A tryptophan, the only one in its chain, sits in a loop at the site explored here on a bacterial PD(D/E)XK endonuclease domain-containing protein. The binder is a nanobody, numbered sequentially along its chain, with binding loops CDR1, CDR2 and CDR3. All structures and outcomes are computed, and real binding may differ.

Target: MHSLNKGKMGELAVQKSLIEQGYNIYAPVVDSDQVDLVVELTSGTMKRVQIKTVTELKRGTSIEVSLTKYKNTNRIDVVAVYFLPKNIIAYYPYDNSHALSLAITTGKNNQTKNRKWFYSYDRFPEFS

Starting nanobody: QVQLVESGGGLVQAGGSLRLSCAVSGRTEGFPVMGWFRQAPGKEREFVAGISYSGYKTYVADSAKGRFTISRDNAKNSVYLQMDSLKPEDTALYYCAADESGFGTDYSSPSFYDYWGQGTQVTVSS

Predicted starting complex, target first:
Amino acid sequence: MHSLNKGKMGELAVQKSLIEQGYNIYAPVVDSDQVDLVVELTSGTMKRVQIKTVTELKRGTSIEVSLTKYKNTNRIDVVAVYFLPKNIIAYYPYDNSHALSLAITTGKNNQTKNRKWFYSYDRFPEFS
Amino acid sequence: QVQLVESGGGLVQAGGSLRLSCAVSGRTEGFPVMGWFRQAPGKEREFVAGISYSGYKTYVADSAKGRFTISRDNAKNSVYLQMDSLKPEDTALYYCAADESGFGTDYSSPSFYDYWGQGTQVTVSS
């Protein structure tokens, strides 16, 4: 699959999911390295979303994304991670970290402790 | 050695209520999708309700809409089925089911689910 096509698949998947969740959404007219989508909350507050499409697991267990270019920029509010092989999405409230690791397989022993579970983020985050 | 154990079944009069529980053991992370099915004697298993990990998506079969509510408590690794306004037609063995794959596909198919409990009997007398 060409990289252009998988990025577009991620954008379409995230848009569809957010519409299903009942949100108004907006896309930038000008291409940006930071914001791929804007979500309007019921309060009227706007949240900026970066979409990351992932096609392979690290070590067969986790989805890994680099967030270094967003650290300390105060330009994004949510990272939407689209995992293409399973057609699933996680919405992670961005915490200014340089990377995000989301476990997608259960640990057979203690591996699930202290891990961010992909499916815990299966809906857009609530903001106060 | 994942186990799904249902409880809360019993005998109830028509119009009554029951709350079924399903406890998951042998796994620290909850399943991406949990569901309830039922099977009356001589019939195929029938979808009742399903729920996503966060609970924001729920699916309830047409026969149960407005009467049954599915919920889950991920801290207790448990899923629940609140059954109100029960009818004799609801009499069945009720199964808890779990899907490990997490696909956003048809939750109503029994073949979608990887793990099953032993069932709890619900009997609704007229």
């Amino acid at each position: 699959m060409h990289s252009l096509n998988k990025g577009k698949m991620g954008e379409l998947a995230v848009q569809k999911s957010l519409i299903e969740q009942g949100y108004n959404i907006y896309a930038p007219v000008v291409d940006s390295d930071q914001v791929d989508l804007v979500v309007e909350l019921t309060s009227g507050t706007m949240k900026r979303v970066q979409i990351k499409t992932v096609t392979e697991l690290k070590r067969g267990t986790s989805i890994e994304v680099s967030l270094t270019k967003y650290k300390n920029t105060n330009r994004i509010d949510v990272v939407a991670v689209y995992f293409l092989p399973k057609n699933i999405i996680a919405y992670y409230p961005y915490d200014n970290s340089h990377a995000l690791s989301l476990a997608i397989t259960t640990g057979k022993n203690n591996q699930t402790k202290n891990r961010k579970w992909f499916y815990s983020y299966d809906r857009f985050p609530e903001f106060s | 050695q994942v186990q799904l154990v249902e409880s809360g079944g019993g005998l109830v009069q028509a119009g009554g209520s029951l709350r079924l529980s399903c406890a998951v053991s042998g796994r620290t992370e909850g399943f991406p999708v949990m569901g309830w099915f039922r099977q009356a004697p001589g019939k195929e298993r029938e979808f009742v309700a399903g729920i996503s990990y966060s609970g924001y998506k729920t699916y309830v079969a047409d026969s149960a809409k407005g009467r049954f509510t599915i919920s889950r408590d991920n801290a207790k690794n448990s899923v629940y089925l609140q059954m109100d306004s029960l009818k004799p037609e609801d009499t069945a063995l009720y199964y808890c089911a779990a899907d490990e794959s997490g696909f956003g596909t048809d939750y109503s198919s029994p073949s979608f689910y990887d793990y099953w409990g032993q069932g709890t009997q619900v009997t609704v007398s007229s």

Each round changes nanobody residues in the baseline, the best design so far. The starting design has no reliably modelled position on the target.

Q: Gly30 to Val in CDR1 comes with Ser52 to His in CDR2. Neither original residue has a dependable contact. Does the pair help, hurt or do nothing for predicted binding?

A: It hurts. The placement stays uncertain, so contacts cannot explain why, and the starting design remains the baseline.

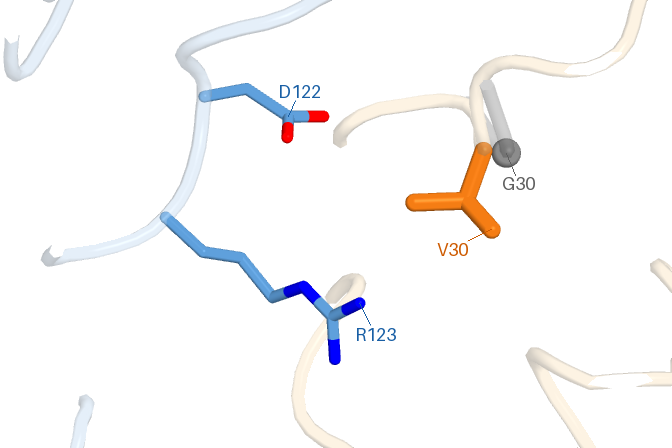
Gly30 to Val near target Asp122 and Arg123, old binder overlaid on the new pose, with the old side chain gray, the new orange and target residues blue. The close-ups each come from a single predicted structure, whose polar contacts are dashed; the description keeps to bonds found in a majority of the models.

Q: Tyr56 to Trp in CDR2 joins Ser101 to Gly in CDR3, again with no established contacts. True or false: they strengthen predicted binding.

A: True, and both are kept. Trp56 lies against target Glu20, Gln21, Asp122 and Arg123, hydrogen-bonding to the Asp122 backbone. Gly101's backbone bonds to target Lys86. The broader ring and more flexible loop may both help the nanobody settle.

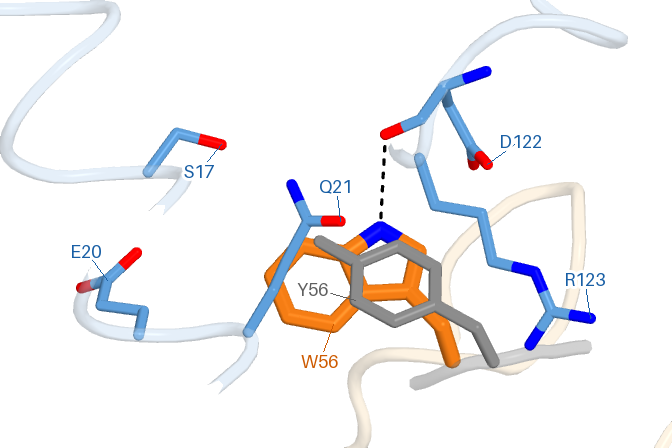
Tyr56 to Trp beside target Glu20, Gln21, Asp122 and Arg123.

Q: Trp56 to Tyr replaces the ring spanning target Glu20 and Asp122, while Gly101 to Asp replaces a partner of target Lys86. What is the predicted verdict?

A: Very unfavorable. The model loses its clear placement. Tyrosine may cover the patch less well, or aspartate may constrain CDR3.

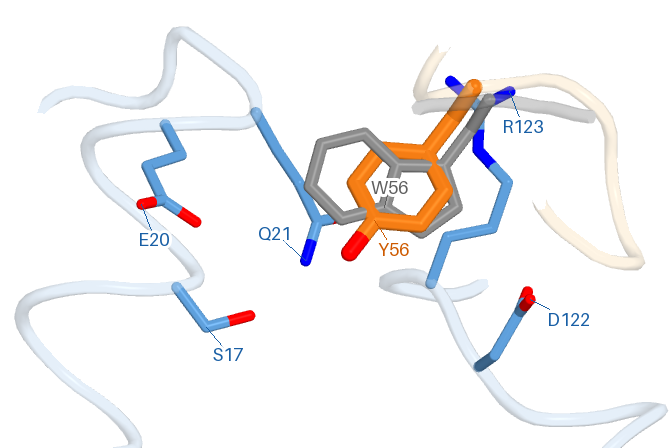
Trp56 to Tyr beside target Glu20, Gln21, Asp122 and Arg123.

Q: Ser52 to Asn changes a residue grazing target Asp122, and Thr105 to Gly changes a CDR3 residue with no lasting contact. Is predicted binding better, worse or tied?

A: Much better, and both enter the baseline. Asn52 hydrogen-bonds to Asp122, probably thanks to its longer reach, and Trp56 gains a bond there too. Gly105 makes no regular contact, but may let CDR3 relax: Gly102's backbone now bonds to target Tyr119, and Gly104's to the backbone of target Lys86.

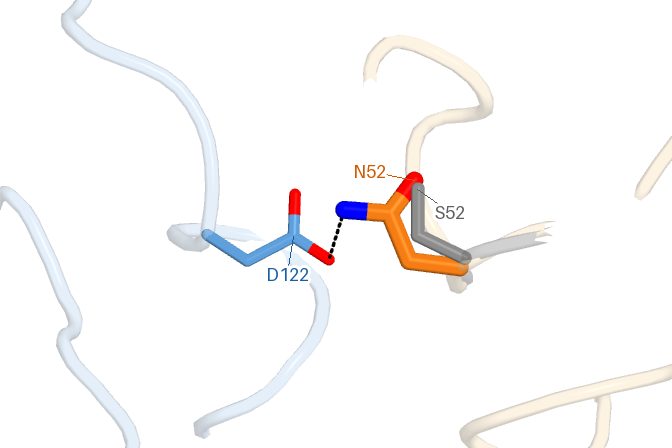
Ser52 to Asn beside target Asp122.

Q: Tyr53 to Phe and Ser54 to Glu both alter CDR2. Tyr53 rests on target Trp117, Tyr119 and Ser120, and Ser54 on target Arg123. Both backbones bond to target Asp122, as does the serine hydroxyl. Is predicted binding impaired?

A: Yes, severely, and no dependable pose remains. Glutamate probably puts a negative charge where Asp122 needs a hydrogen-bond donor, though losing tyrosine's hydroxyl may also matter.

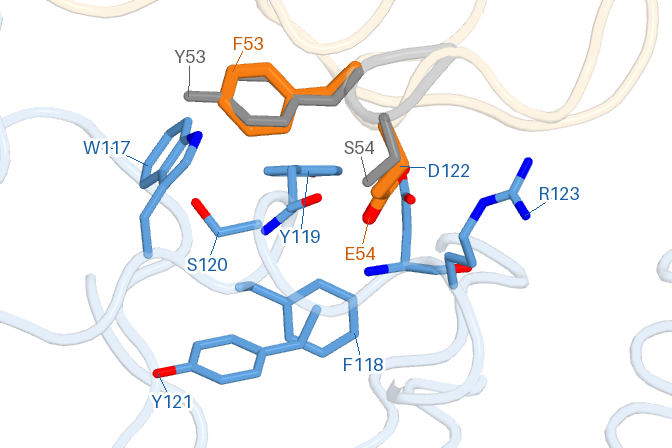
Tyr53 to Phe and Ser54 to Glu, overlaid on the earlier pose, near target Trp117, Tyr119, Asp122 and Arg123.

Q: In CDR3, Phe103 to Leu replaces a ring lying against target Lys86, and Gly104 to Ala alters a residue bonded to that lysine's backbone. Rate the predicted effect: helps, hurts or neutral?

A: It hurts. Both contacts survive and Ala104 also meets target Asn87, but Gly102 loses its bond to target Tyr119. The loop may be subtly reshaped.

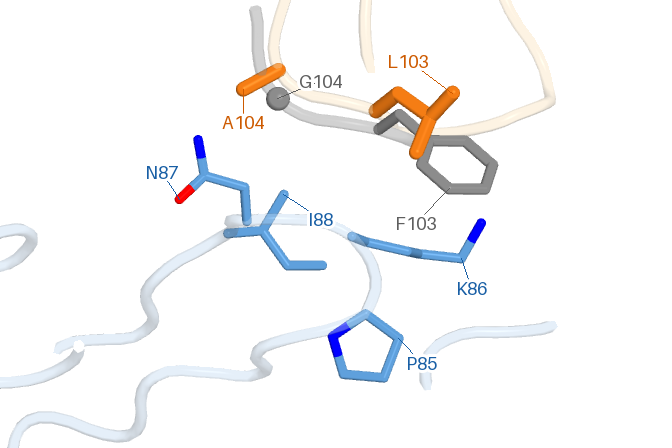
Phe103 to Leu and Gly104 to Ala near target Lys86 and Asn87.

Q: In CDR1, Glu29 to Leu comes with Val33 to Ala. Glu29 hydrogen-bonds to target Thr112 and touches target Trp117, while Val33 has no consistent partner. True or false: modelled binding improves.

A: True, and both carry forward. Leu29 nestles against Thr112 and Trp117, where a nonpolar side chain plausibly suits the ring better than a charge. Ala33 stays off the target but could contribute indirectly.

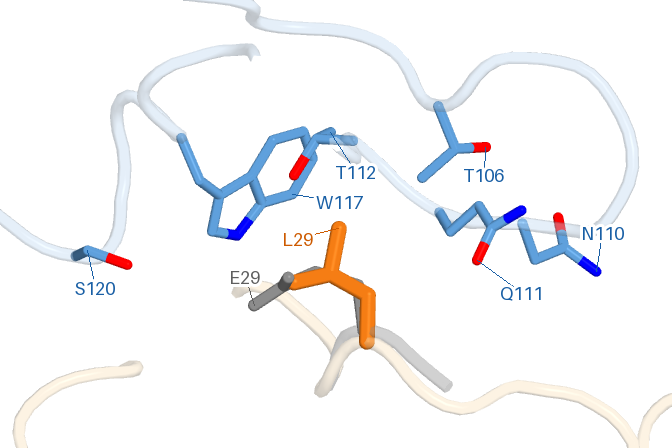
Glu29 to Leu beside target Thr112 and Trp117.

Q: In CDR3, Asp99 to Gly changes a residue without a regular partner, and Phe103 to Trp enlarges the ring on target Lys86. What is the verdict on expected binding?

A: Unfavorable. Trp103 reaches target Ala13, Lys16, Ser17, Glu20, Asn87 and Ile89, hydrogen-bonding to Glu20, and Glu100's backbone bonds to Lys86. However, the bonds from Asn52 to target Asp122 and from Gly101 to Lys86 vanish, perhaps outweighing these gains.

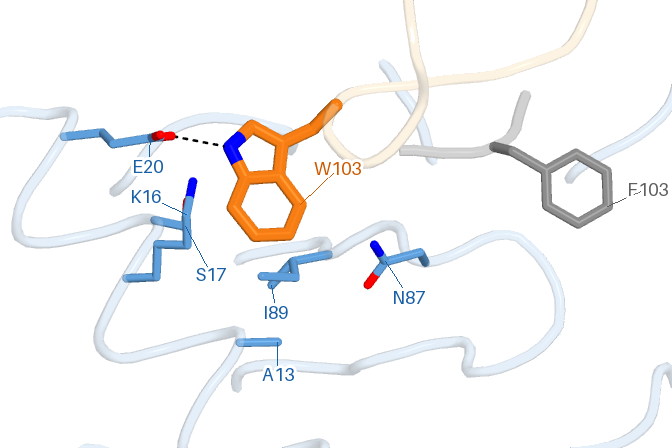
Phe103 to Trp near target Lys16, Glu20, Asn87 and Ile89, with the old binder overlaid on the new pose.

Q: Leu29 to Glu changes the residue on target Thr112 and Trp117, and Glu100 to Asp shortens a CDR3 residue brushing target Asn110. Tag the prediction: better, worse or tie.

A: Far worse. Glu29 touches the same partners, and Asp100 has no persistent contact. A charge against Trp117 may be costly, consistent with the earlier swap, but neither round isolates position 29.

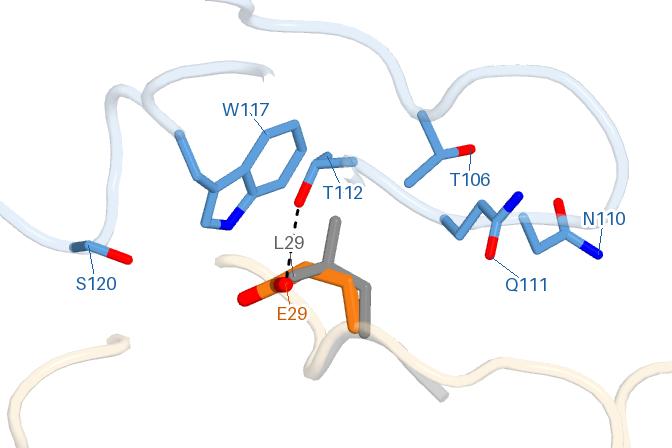
Leu29 to Glu beside target Thr112 and Trp117.

Q: Leu29 to Ile reshapes the side chain on target Thr112 and Trp117, while Gly102 to Ser changes the residue bonded to target Tyr119. Does predicted binding suffer?

A: Yes, greatly. Ile29 keeps only Trp117, and Ser102 loses its hold. Phe103 picks up target Ile88, but Gly104's bond to target Lys86 goes. CDR3 may need a conformation that glycine adopts most easily.

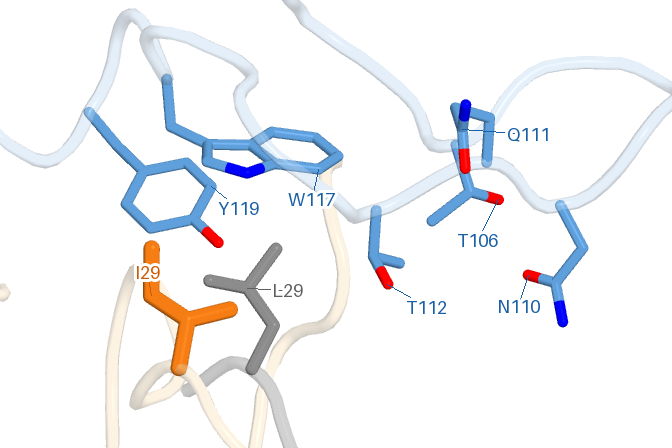
Leu29 to Ile near target Thr112 and Trp117.

Q: Gly101 to Ala and Gly102 to Asp add side chains where the backbone bonds to target Lys86 and Tyr119, respectively. Is the pair expected to help, hurt or be neutral?

A: It hurts badly. Both bonds disappear, along with Gly104's to Lys86. Asp102 only skims that lysine despite their opposite charges, suggesting that loop shape matters more here than charge pairing.

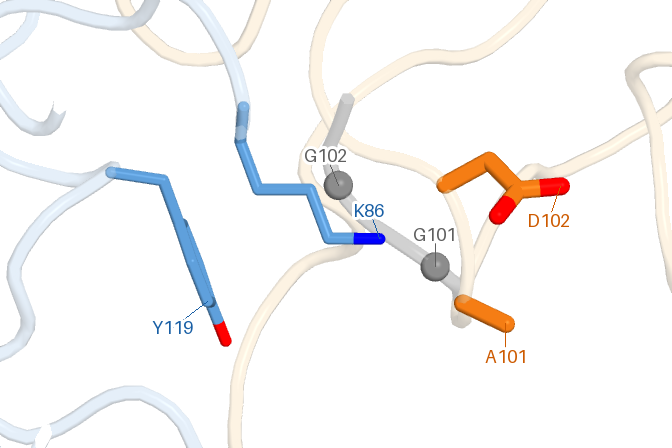
Gly101 to Ala and Gly102 to Asp near target Lys86 and Tyr119.

Q: Pro32 to Thr changes a CDR1 residue resting on target Tyr119. Tyr53 to Lys replaces the ring against target Trp117, Tyr119 and Ser120. True or false: predicted binding strengthens.

A: False; it becomes much weaker, and the placement turns uncertain. Both rings probably give the target's aromatic patch a firm surface that the replacements lack.

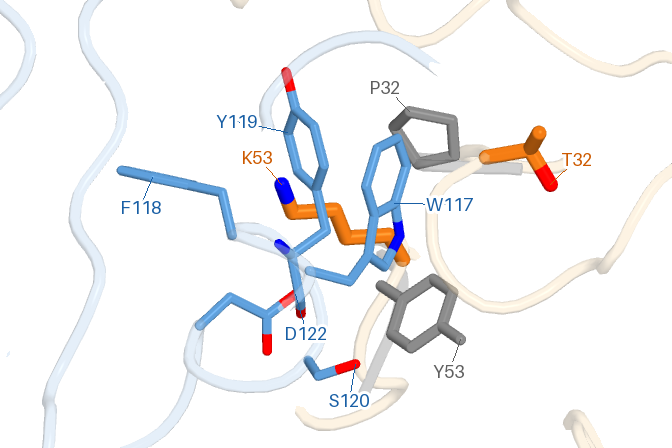
Pro32 to Thr and Tyr53 to Lys, overlaid on the earlier pose, near target Trp117, Tyr119 and Ser120.

Q: Leu29 to Tyr enlarges the residue on target Thr112 and Trp117, and Gly104 to Tyr enlarges one bonded to the backbone of target Lys86. What is the computed verdict?

A: Strongly unfavorable. Tyr29 retains only Trp117, while Tyr104 merely grazes target Ser17, Asn87 and Ile89. The backbone bonds at 101, 102 and 104 are lost, suggesting that the added bulk displaces CDR3.

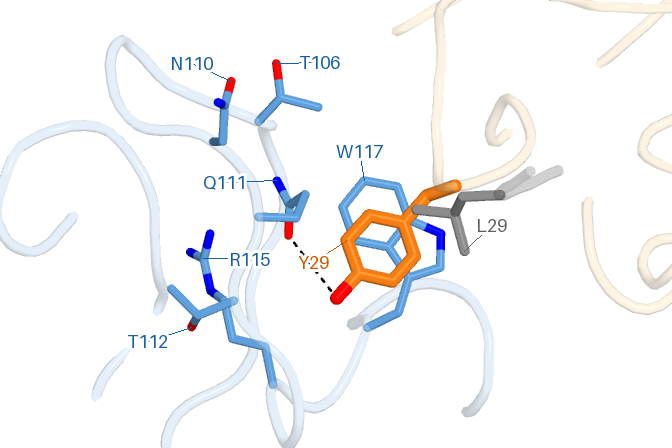
Leu29 to Tyr near target Thr112 and Trp117.

Q: Gly30 to Pro stiffens CDR1 where it lightly touches target Trp117, and Asn52 to Ser shortens a hydrogen-bond partner of target Asp122. Is modelled binding better, worse or tied?

A: Much worse. Pro30 has no lasting contact, and Ser52 only brushes Asp122. Serine again seems too short, although proline may share the blame.

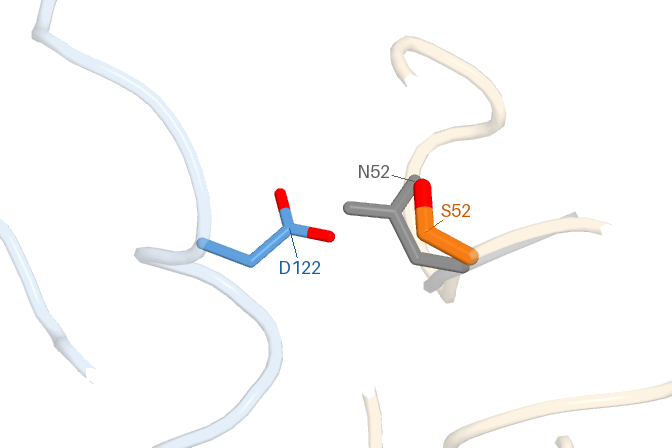
Asn52 to Ser beside target Asp122.

Q: Gly30 to Pro now accompanies Pro32 to Ile. The original residues skim target Trp117 and lean on target Tyr119, respectively. Is expected binding impaired?

A: Yes, heavily, and the model finds no trustworthy placement. Moving the rigid proline along CDR1 may bend the loop away from those aromatics.

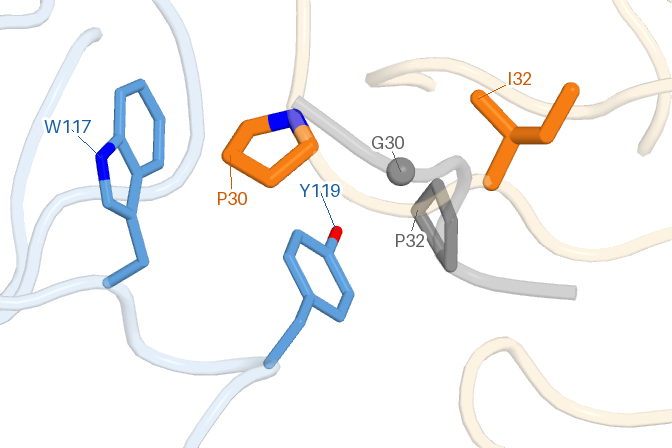
Gly30 to Pro and Pro32 to Ile near target Trp117 and Tyr119.

Q: Gly102 to Ile and Phe103 to Gln replace the residues bonding to target Tyr119 and lying against target Lys86, respectively. Rate the predicted effect: helps, hurts or neutral?

A: It hurts a great deal. Ile102 meets target Thr105, Leu29 adds target Thr106, and Gln103's backbone bonds to Lys86. Yet all three original glycine bonds go, so the rearranged loop apparently fits less well.

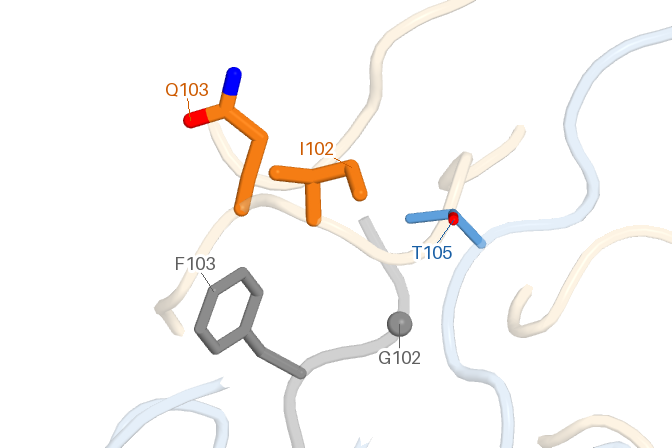
Gly102 to Ile and Phe103 to Gln near target Thr105, with the old binder overlaid on the new pose.

Q: Leu29 to His changes the residue against target Thr112 and Trp117, and Gly102 to Val changes the one bonded to target Tyr119. True or false: computed binding gets stronger.

A: False; it weakens sharply. His29 keeps both partners and bonds to Tyr119, while Val102's backbone bonds to target Lys86. But the nanobody shifts, separating Tyr53 from Trp117 and breaking Gly104's bond to Lys86. A side chain at 102 is again a plausible cause.

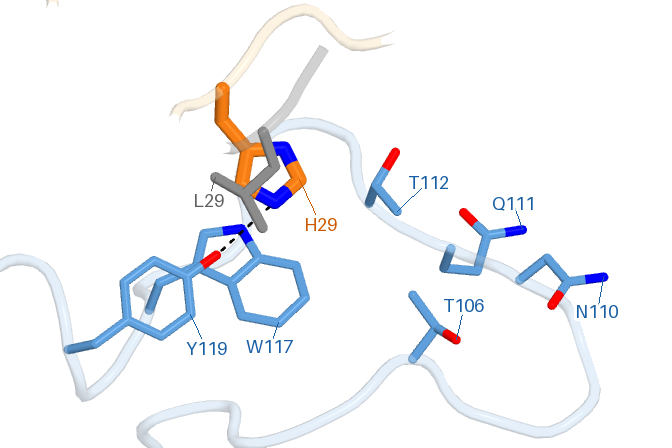
Leu29 to His near target Thr112, Trp117 and Tyr119.

Q: Pro32 to Thr replaces the ring on target Tyr119, and Glu100 to Asn neutralizes a residue just reaching target Asn110. What is the predicted verdict?

A: Very unfavorable, with no reliable pose. Every variant lacking Pro32 ends this way, which suggests that it matters, though it is never changed alone.

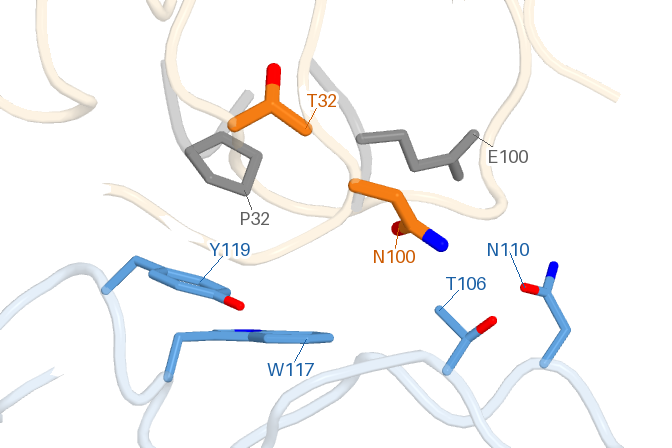
Pro32 to Thr and Glu100 to Asn near target Asn110, Trp117 and Tyr119.

The best design overall carries Glu29 to Leu, Val33 to Ala, Ser52 to Asn, Tyr56 to Trp, Ser101 to Gly and Thr105 to Gly. Its predicted binding is far better than the start's, with a confidently modelled interface.

Final nanobody: QVQLVESGGGLVQAGGSLRLSCAVSGRTLGFPAMGWFRQAPGKEREFVAGINYSGWKTYVADSAKGRFTISRDNAKNSVYLQMDSLKPEDTALYYCAADEGGFGGDYSSPSFYDYWGQGTQVTVSS

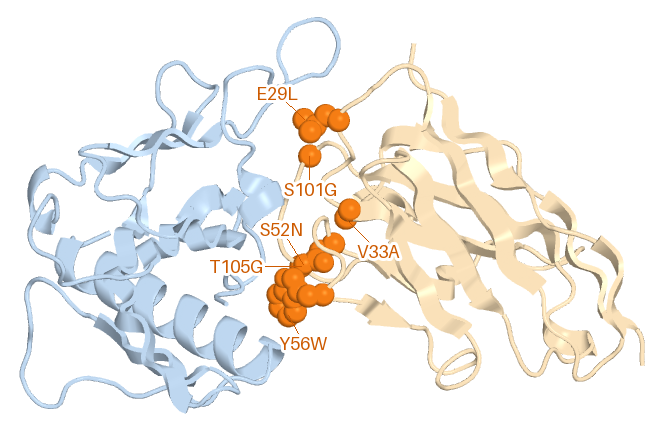
The final complex, target pale blue and nanobody pale orange, with side chains that differ from the start as orange spheres.

Because changes come in pairs, single-position preferences remain inferences. The predictions favor surrounding target Asp122 with hydrogen-bond donors from CDR2: Asn52, Ser54 and the backbone at 53 and 54. Next to them, a broad Trp56 spans target Glu20, Gln21, Asp122 and Arg123. The nanobody's Lys57 forms a salt bridge with target Glu20, despite lying near the like charge of target Lys16.

Around target Trp117 and Tyr119, the predictions favor close packing by nonpolar Leu29, rigid Pro32 and aromatic Tyr53. In CDR3, they favor glycines at 101, 102 and 104, whose backbones bond to target Lys86 and Tyr119, with Phe103 lying against the lysine. They disfavor adding side chains to those glycines, placing an acid beside Asp122, removing or moving the CDR1 proline, and gaining new contacts at the expense of the established hydrogen bonds.